The starting design is a nanobody (VHH) of 123 residues, modelled against an HTH arsR-type domain-containing protein from Pseudomonadota.

Target sequence: MLKAMANPQRLRVLCLLIEREMSVGEINALVPLSQSALSQHLAVLREKGLVNTRREAQAVFYSVADGTVHDVIEALHRNLCVPGTA

Starting design: QVQLQESGGGLVQAGGSLRLSCTTSGRTSYIVVLSWFRQAPGEEREFVGAIYWIAGHSDYADSVKGRFTISRDNAKNTFYLQMNSLKTEDTAVYYCAARDGFARGFSESDYYWGQGTQVTVSS

Co-folded model of the target and the binder:
């Protein structure tokens, strides 16, 4: 679990999902990754139980899985989720 | 653990401007979303706009885009809703609301709420 979150891009994705549910396209608009690289990171997060998916019509939405990620984010403070914001 | 207090409401003529303030206190360093909502008499509360810390941008309801702007001051404990080109349909009680990083859902009970401030736009 912590090793999956130690990757800066995976941590960024988890942090964004704290604010709201997002489709893959919405996440990709906010991170500097190729679509294939993002898909691989999301697969790691799903395998480790850190995100859930739900299907709505033709879109798949990601959300933070309850409990574990919230517990870790609680310890990390929001500033670790936001690069360079004052 | 977060307290919110709106101020700055009042009576204003259509076409006019008004700036609302939302003062936050308590565990404000954990806030990840600050939102404005409004509720007219007999209507459900509706989203006006939000500022997202992690995503780094603001979002607005279509009905207010281009007219309303959310900002924060340098002290970080006060947020503003600048309302320009006001219309009579903007008349409502305006609420600020916040989510911290510990919130587990996205319903009204997952926000901290202010008490509201009345905005009345006359024609």
């Amino acid at each position: 679990m912590l090793k999956a979150m130690a990757n800066p891009q995976r941590l960024r994705v988890l942090c964004l999902l704290i604010e709201r549910e997002m489709s893959v396209g919405e996440i990709n608009a906010l991170v500097p990754l190729s679509q294939s690289a993002l898909s691989q990171h999301l697969a790691v997060l799903r395998e480790k139980g850190l995100v859930n998916t739900r299907r709505e019509a033709q879109a798949v939405f990601y959300s933070v899985a309850d409990g574990t990620v919230h517990d870790v984010i609680e310890a990390l403070h929001r500033n670790l989720c936001v690069p360079g914001t004052a | 653990q977060v307290q919110l207090q709106e101020s700055g409401g009042g009576l204003v003529q259509a076409g006019g401007s008004l700036r609302l303030s939302c003062t936050t206190s308590g565990r404000t360093s954990y806030i990840v979303v600050l939102s404005w909502f409004r509720q007219a008499p007999g209507e459900e509360r509706e989203f006006v706009g939000a500022i997202y810390w992690i995503a780094g941008h603001s979002d607005y309801a279509d009905s207010v885009k281009g007219r309303f702007t959310i900002s924060r001051d340098n002290a970080k404990n006060t947020f503003y809703l600048q309302m320009n080109s006001l219309k009579t349909e903007d008349t409502a009680v305006y609420y600020c609301a916040a989510r911290d990083g510990f919130a587990r859902g996205f319903s009204e009970s997952d926000y901290y709420w202010g008490q509201g401030t009345q905005v009345t736009v006359s024609s």

All structures and binding effects here are computed estimates, which only experiments could confirm. Residues are numbered sequentially along each chain, not by an antibody scheme.

The binder gathers around target E19: V32 and V33 of CDR1 and Y52 of CDR2 lie against it, and the backbones of W53, I54 and A55 hydrogen-bond to it. In CDR3, R104 forms salt bridges with target D66 and D71, while F106 rests along target I18 to E21. Each candidate makes substitutions in the working design, the best binder so far, and is compared with it.

Binder S29 hydrogen-bonds through its backbone to target R78. Binder I54 does the same to target R12 and E19, and nestles among C15, L16, E19 and C81. If the S29T/I54V variant were made, would it lose grip on the target?

Result: Yes, its predicted grip loosens, and no reliable pose emerges. Valine is a carbon shorter than isoleucine and may fill that largely nonpolar site less well, but either substitution could be responsible.

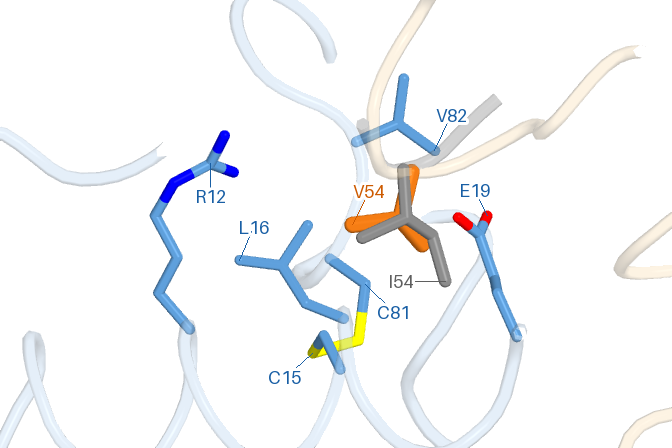
I54V beside target R12, C15, L16, E19 and C81, with the old side chain gray, the new one orange and target residues blue. The close-ups each come from a single predicted structure, whose polar contacts are dashed; the text goes by what most predictions agree on, which may be fewer bonds.

S29I alone puts a branched, nonpolar side chain on the CDR1 residue whose backbone meets target R78. Is complex formation favoured or disfavoured?

Result: Disfavoured, in the prediction. The binder's placement becomes uncertain. Since the original bond uses the backbone, the extra bulk may act by disturbing the loop's shape.

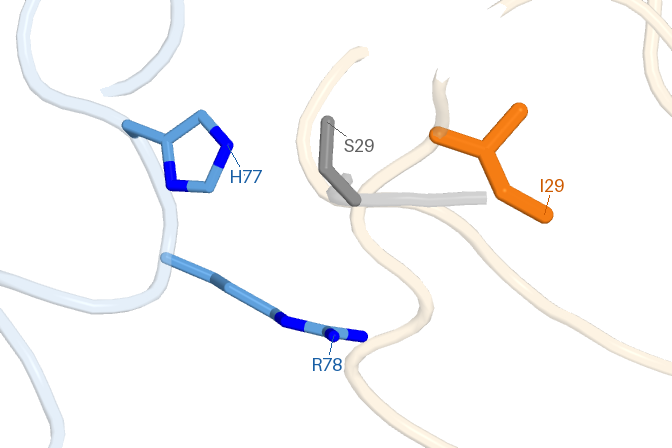
S29I, laid onto the earlier design's pose, near target H77 and R78.

Binder V33 leans on target E19, and the backbone of binder A55 bonds to the same glutamate. Were the binder to carry V33N/A55Q, how would it fare?

Result: Likely worse than the working design, with no dependable model of the complex. Polar amides may fit poorly where compact nonpolar side chains sit, although their separate effects are unknown.

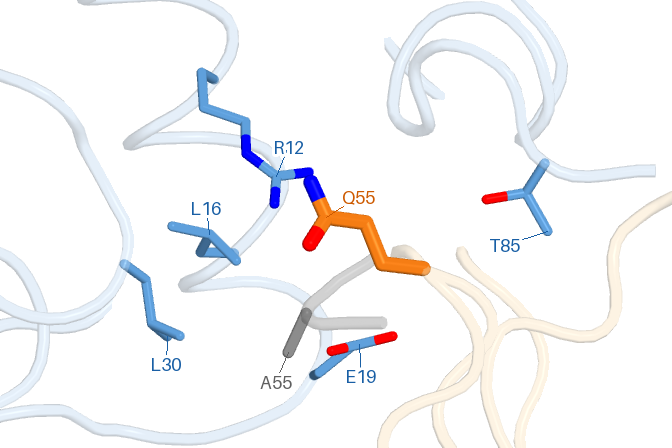
A55Q, overlaid on the earlier pose, with target R12, L16, E19 and L30.

F106W enlarges the CDR3 ring that lies along target I18, E19, R20 and E21. Does it leave the target bound more firmly than the working design does?

Result: No, less firmly, as computed. There is no trustworthy pose to inspect, but tryptophan's double ring may be too broad for this spot.

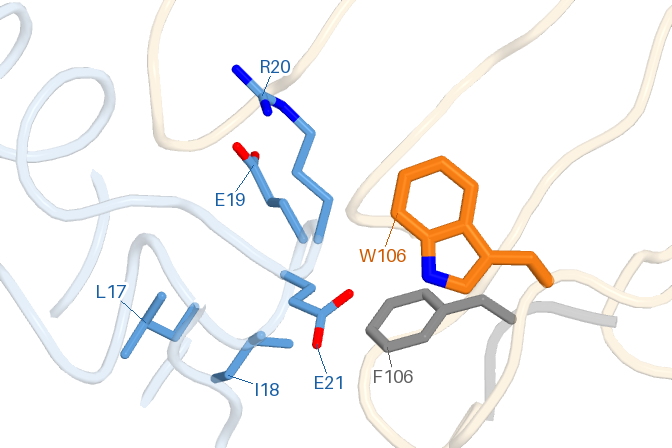
F106W beside target L17, I18, E19, R20 and E21.

In CDR1, T28 has no lasting contact with the target, while V32 touches target E19. Would T28V/V32K make a stronger or weaker binder?

Result: Weaker, by prediction, and without a settled pose. Lysine might seem a natural partner for glutamate, but opposite charges help only if the geometry lets them meet. The cost could also come from T28V.

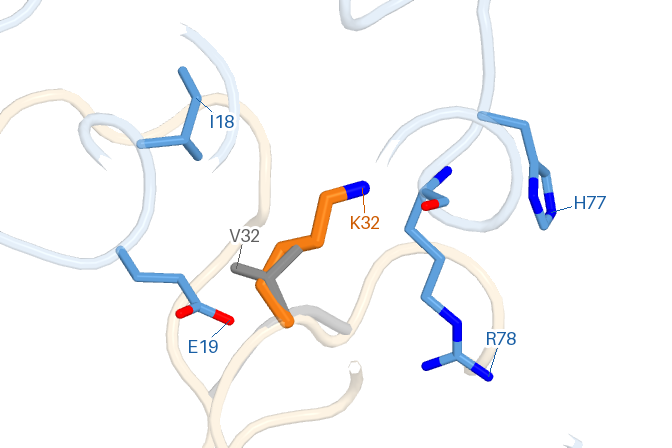
V32K, superimposed on the earlier pose, with target I18, E19, H77 and R78.

Binder G101, in CDR3, only grazes target I18 and H70. What would you expect if G101Y were applied?

Result: Expect roughly unchanged binding. The tyrosine reaches target I73 and R78, yet the added contact brings no clear gain, perhaps because accommodating the ring has its own cost. The starting design remains the working design.

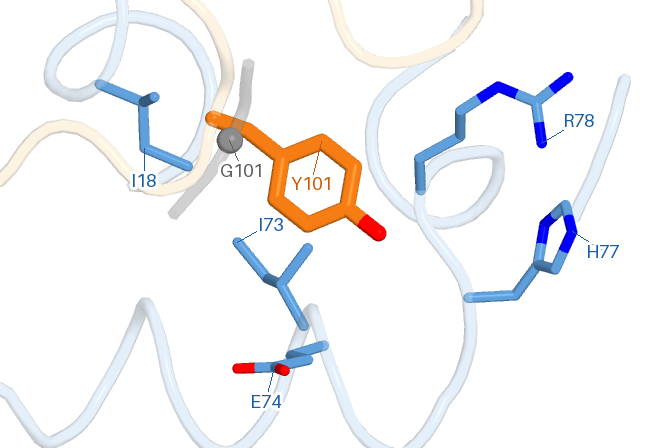
G101Y among target I18, I73, E74, H77 and R78.

V33A/A55T trims the valine lying against target E19 and adds a branch to the alanine whose backbone bonds to it. Would this variant lose grip on the target?

Result: Yes, its modelled grip loosens, and its position is unresolved. Alanine may leave a gap, or threonine may strain the CDR2 loop; this candidate cannot distinguish the two.

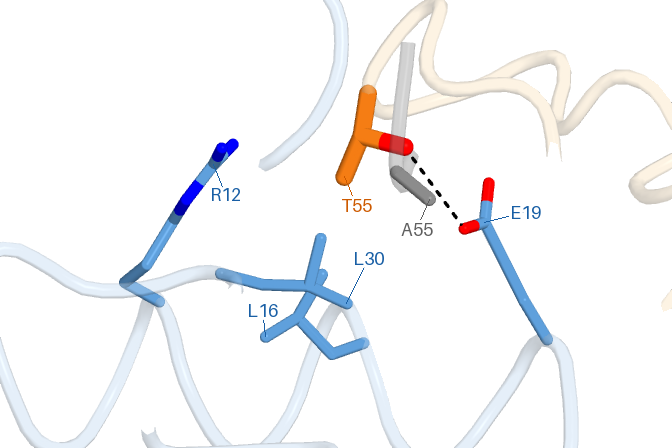
A55T near target R12, L16, E19 and L30.

F106Y adds a hydroxyl to the ring resting along target I18 to E21. Is complex formation favoured or disfavoured by this substitution?

Result: Favoured, according to the prediction. Binder Y106 hydrogen-bonds to the backbones of target L17 and V64 and lies against R20, E21 and S63. Tyrosine plausibly keeps the fit of a single ring, unlike tryptophan, while adding a polar anchor at its tip. F106Y joins the working design.

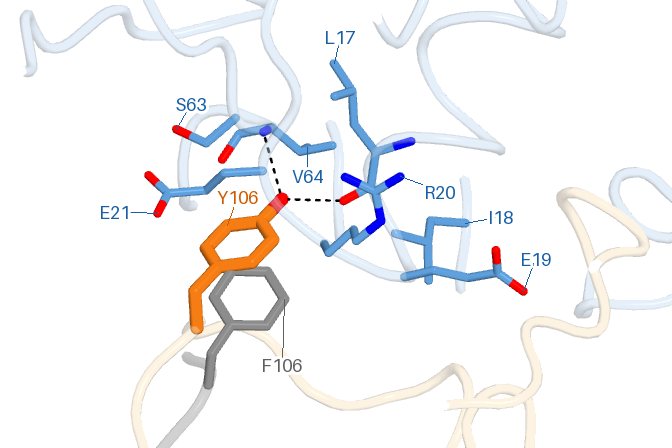
F106Y with target L17, R20, E21, S63 and V64.

Binder R104 forms salt bridges with target D66 and D71, bonds to the backbone of G67, and both touches and hydrogen-bonds to H70. Were the binder to carry R104G, how would it fare?

Result: Likely far worse than the working design, with no convincing pose. Glycine removes the positive charge facing an acidic patch and may also slacken CDR3.

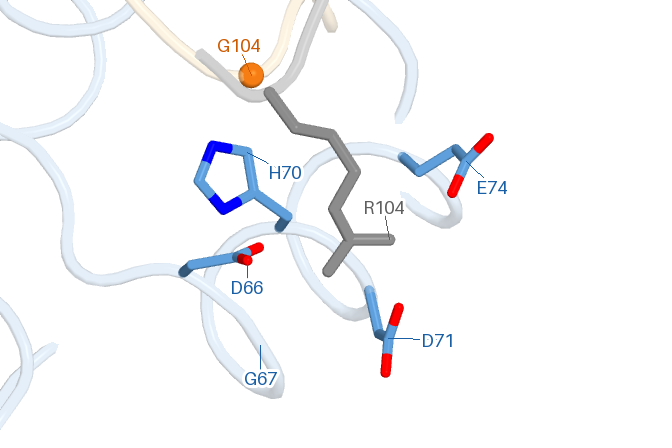
R104G, laid onto the earlier pose, with target D66, G67, H70, D71 and E74.

Binder V32 sits against target E19, and binder F102 against target E74. I'm curious: does V32N/F102L leave the target bound more firmly?

Result: No, far less firmly in the prediction, which yields no clear arrangement of the pair. Losing valine's nonpolar surface or phenylalanine's flat face could each matter, and neither is tested alone.

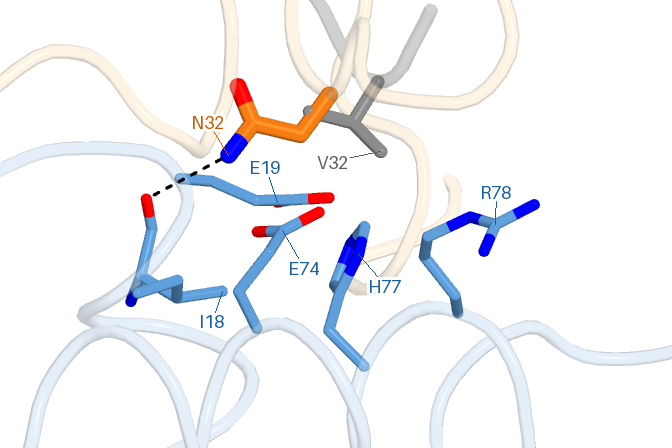
V32N near target I18, E19, E74, H77 and R78.

In CDR2, Y52 rests on target E19 and R20, and the backbone of W53 bonds to E19. If Y52W/W53L were made, would you call it a stronger or weaker binder?

Result: Much weaker, as modelled, and it cannot be placed with confidence. Leucine can still offer a backbone bond, so crowding by the larger ring at position 52 is a reasonable, unproven suspicion.

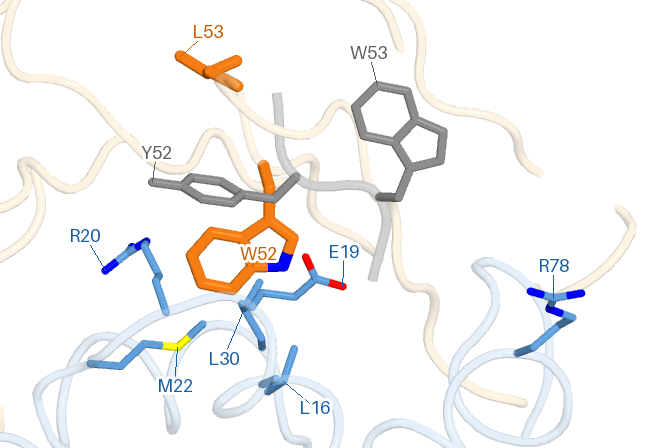
Y52W and W53L with target L16, E19, R20, L30 and R78.

Y52F removes only the hydroxyl from the tyrosine lying on target E19 and R20. What would you expect from this candidate?

Result: Expect much weaker binding, with no reliable pose. The hydroxyl appears important, perhaps because it suits these charged neighbours. However, binder Y52 shows no hydrogen bond to the target, so its contacts do not explain a loss this large.

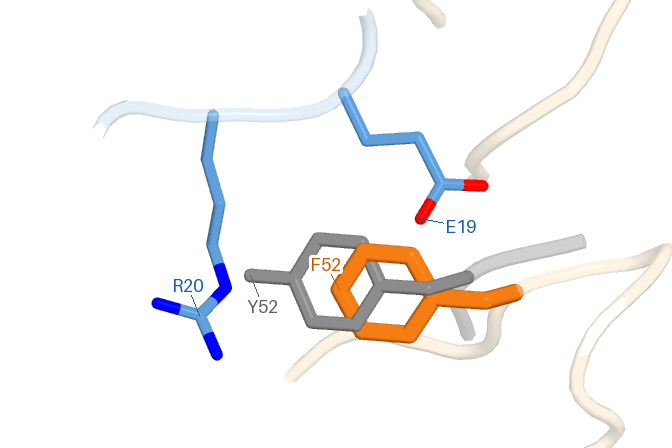
Y52F, overlaid on the earlier pose, beside target E19 and R20.

In the working design, binder G101 just brushes target I18. If the G101I variant were made, would it lose grip on the target?

Result: No, its predicted grip tightens. Binder I101 settles against target I73 and R78, and binder R104 gains a salt bridge with target E74. Tyrosine reaches I73 and R78 in the earlier design without benefit, so isoleucine's compact, branched shape may fit better or steady the loop. G101I is carried forward.

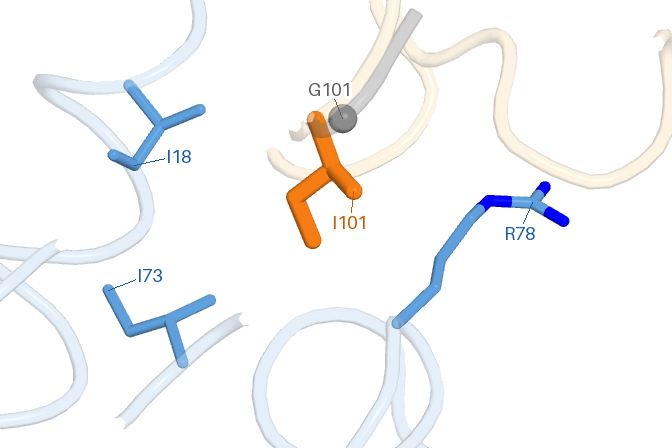
G101I with target I18, I73 and R78.

V33R replaces the valine touching target E19 with a long, positively charged side chain. Does it favour or disfavour complex formation?

Result: Formation is computed to be strongly disfavoured. Binder R33 bonds to the backbone of target E19 without forming a salt bridge, and binder Y30 gains a hydrogen bond to target H77. These bonds probably cannot repay the cost of fitting a bulky charge where valine sits snugly.

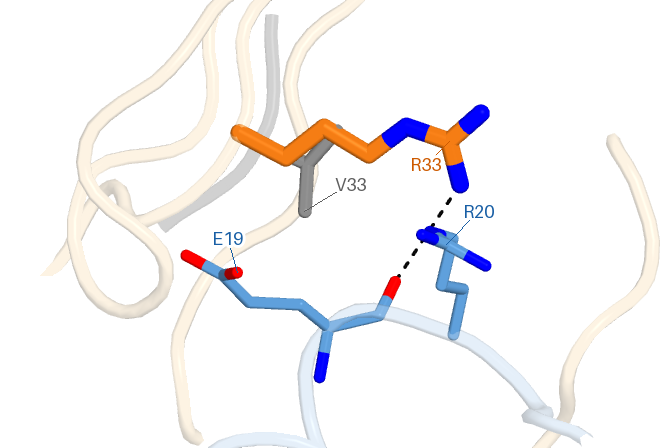
V33R beside target E19 and R20.

Binder A103 makes only glancing contact with target H70, while binder Y106 bonds to target L17 and V64 and lies on R20, E21 and S63. How would a binder carrying A103D/Y106F fare?

Result: Likely far worse than the working design, and its pose is uncertain. Y106F removes a hydroxyl already predicted to help. Aspartate may add repulsion near the target's acidic patch, though its share is unknown.

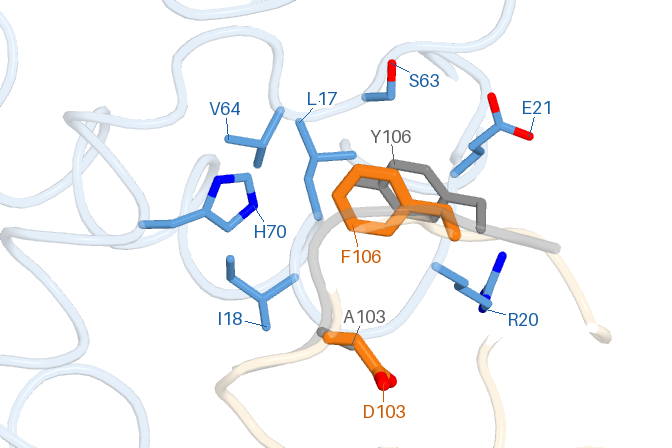
Y106F and A103D, superimposed on the earlier pose, with target L17, R20, E21, S63, V64 and H70.

Binder W53 bonds through its backbone to target E19 and now leans on R78, while Y111 of CDR3 scarcely reaches E19. Does W53L/Y111L leave the target bound more firmly than the working design does?

Result: Yes, more firmly, by prediction. Binder L53 keeps the backbone bond, L111 makes no persistent contact, and R99 comes to rest against target E19. Neither L53 nor I101 now lies on target R78. Smaller side chains may let the loops settle better, but neither substitution can take the credit alone. Both are kept, and the outcome further implicates Y52W in the earlier Y52W/W53L loss.

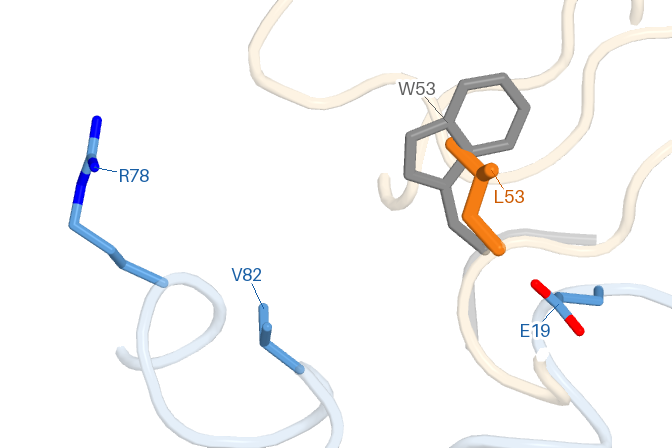
W53L near target E19, R78 and V82.

Y52R/Y106A replaces two binder tyrosines, one resting on target E19 and R20, the other bonded to target L17 and V64 and touching R20, E21 and S63. Would you call this a stronger or weaker binder?

Result: Far weaker, as computed, with no dependable pose. Both positions are sensitive to much subtler substitutions, so losing either ring could plausibly contribute. The working design stays as it is.

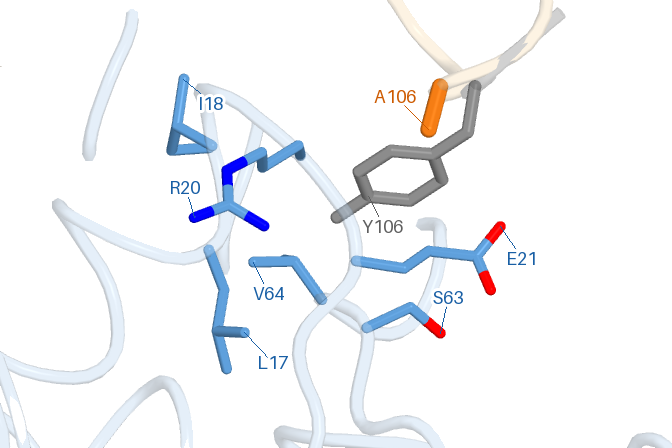
Y106A, laid onto the earlier pose, with target L17, R20, E21, S63 and V64.

The best design overall carries W53L/G101I/F106Y/Y111L. It is predicted to bind far better than the starting design, and its interface is modelled with confidence.

Final design: QVQLQESGGGLVQAGGSLRLSCTTSGRTSYIVVLSWFRQAPGEEREFVGAIYLIAGHSDYADSVKGRFTISRDNAKNTFYLQMNSLKTEDTAVYYCAARDIFARGYSESDLYWGQGTQVTVSS

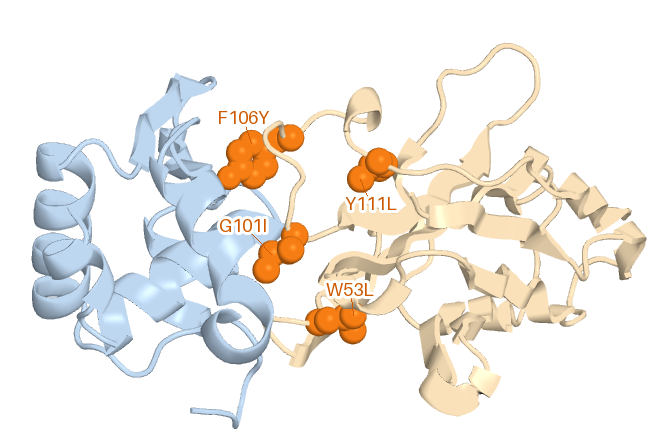
The whole final complex, with the target pale blue, the binder pale orange and side chains that differ from the start as orange spheres.

What, then, does this target want from a binder? The predictions favour a close fit around target E19, supplied by valines at binder positions 32 and 33, tyrosine at 52, arginine at 99 and backbone hydrogen bonds from 53 to 55. Leucine serves at 53, while isoleucine at 54 covers target C15, L16 and C81.

Along CDR3, they favour a branched nonpolar side chain at 101, against target I73, H77 and C81, with phenylalanine retained at 102 beside target E74 and H77. Arginine at 104 meets the target's acidic D66, D71 and E74, and tyrosine at 106 anchors to the target backbone at L17 and V64.

They disfavour dropping the hydroxyl at binder position 52 or 106, enlarging 106 to tryptophan, stripping the side chain from 104, or placing isoleucine at 29 or arginine at 33. Paired substitutions also caution, less decisively, against polar residues at 32, 33 and 55. Around target E19, shape and backbone hydrogen bonding appear to count for more than an added opposite charge.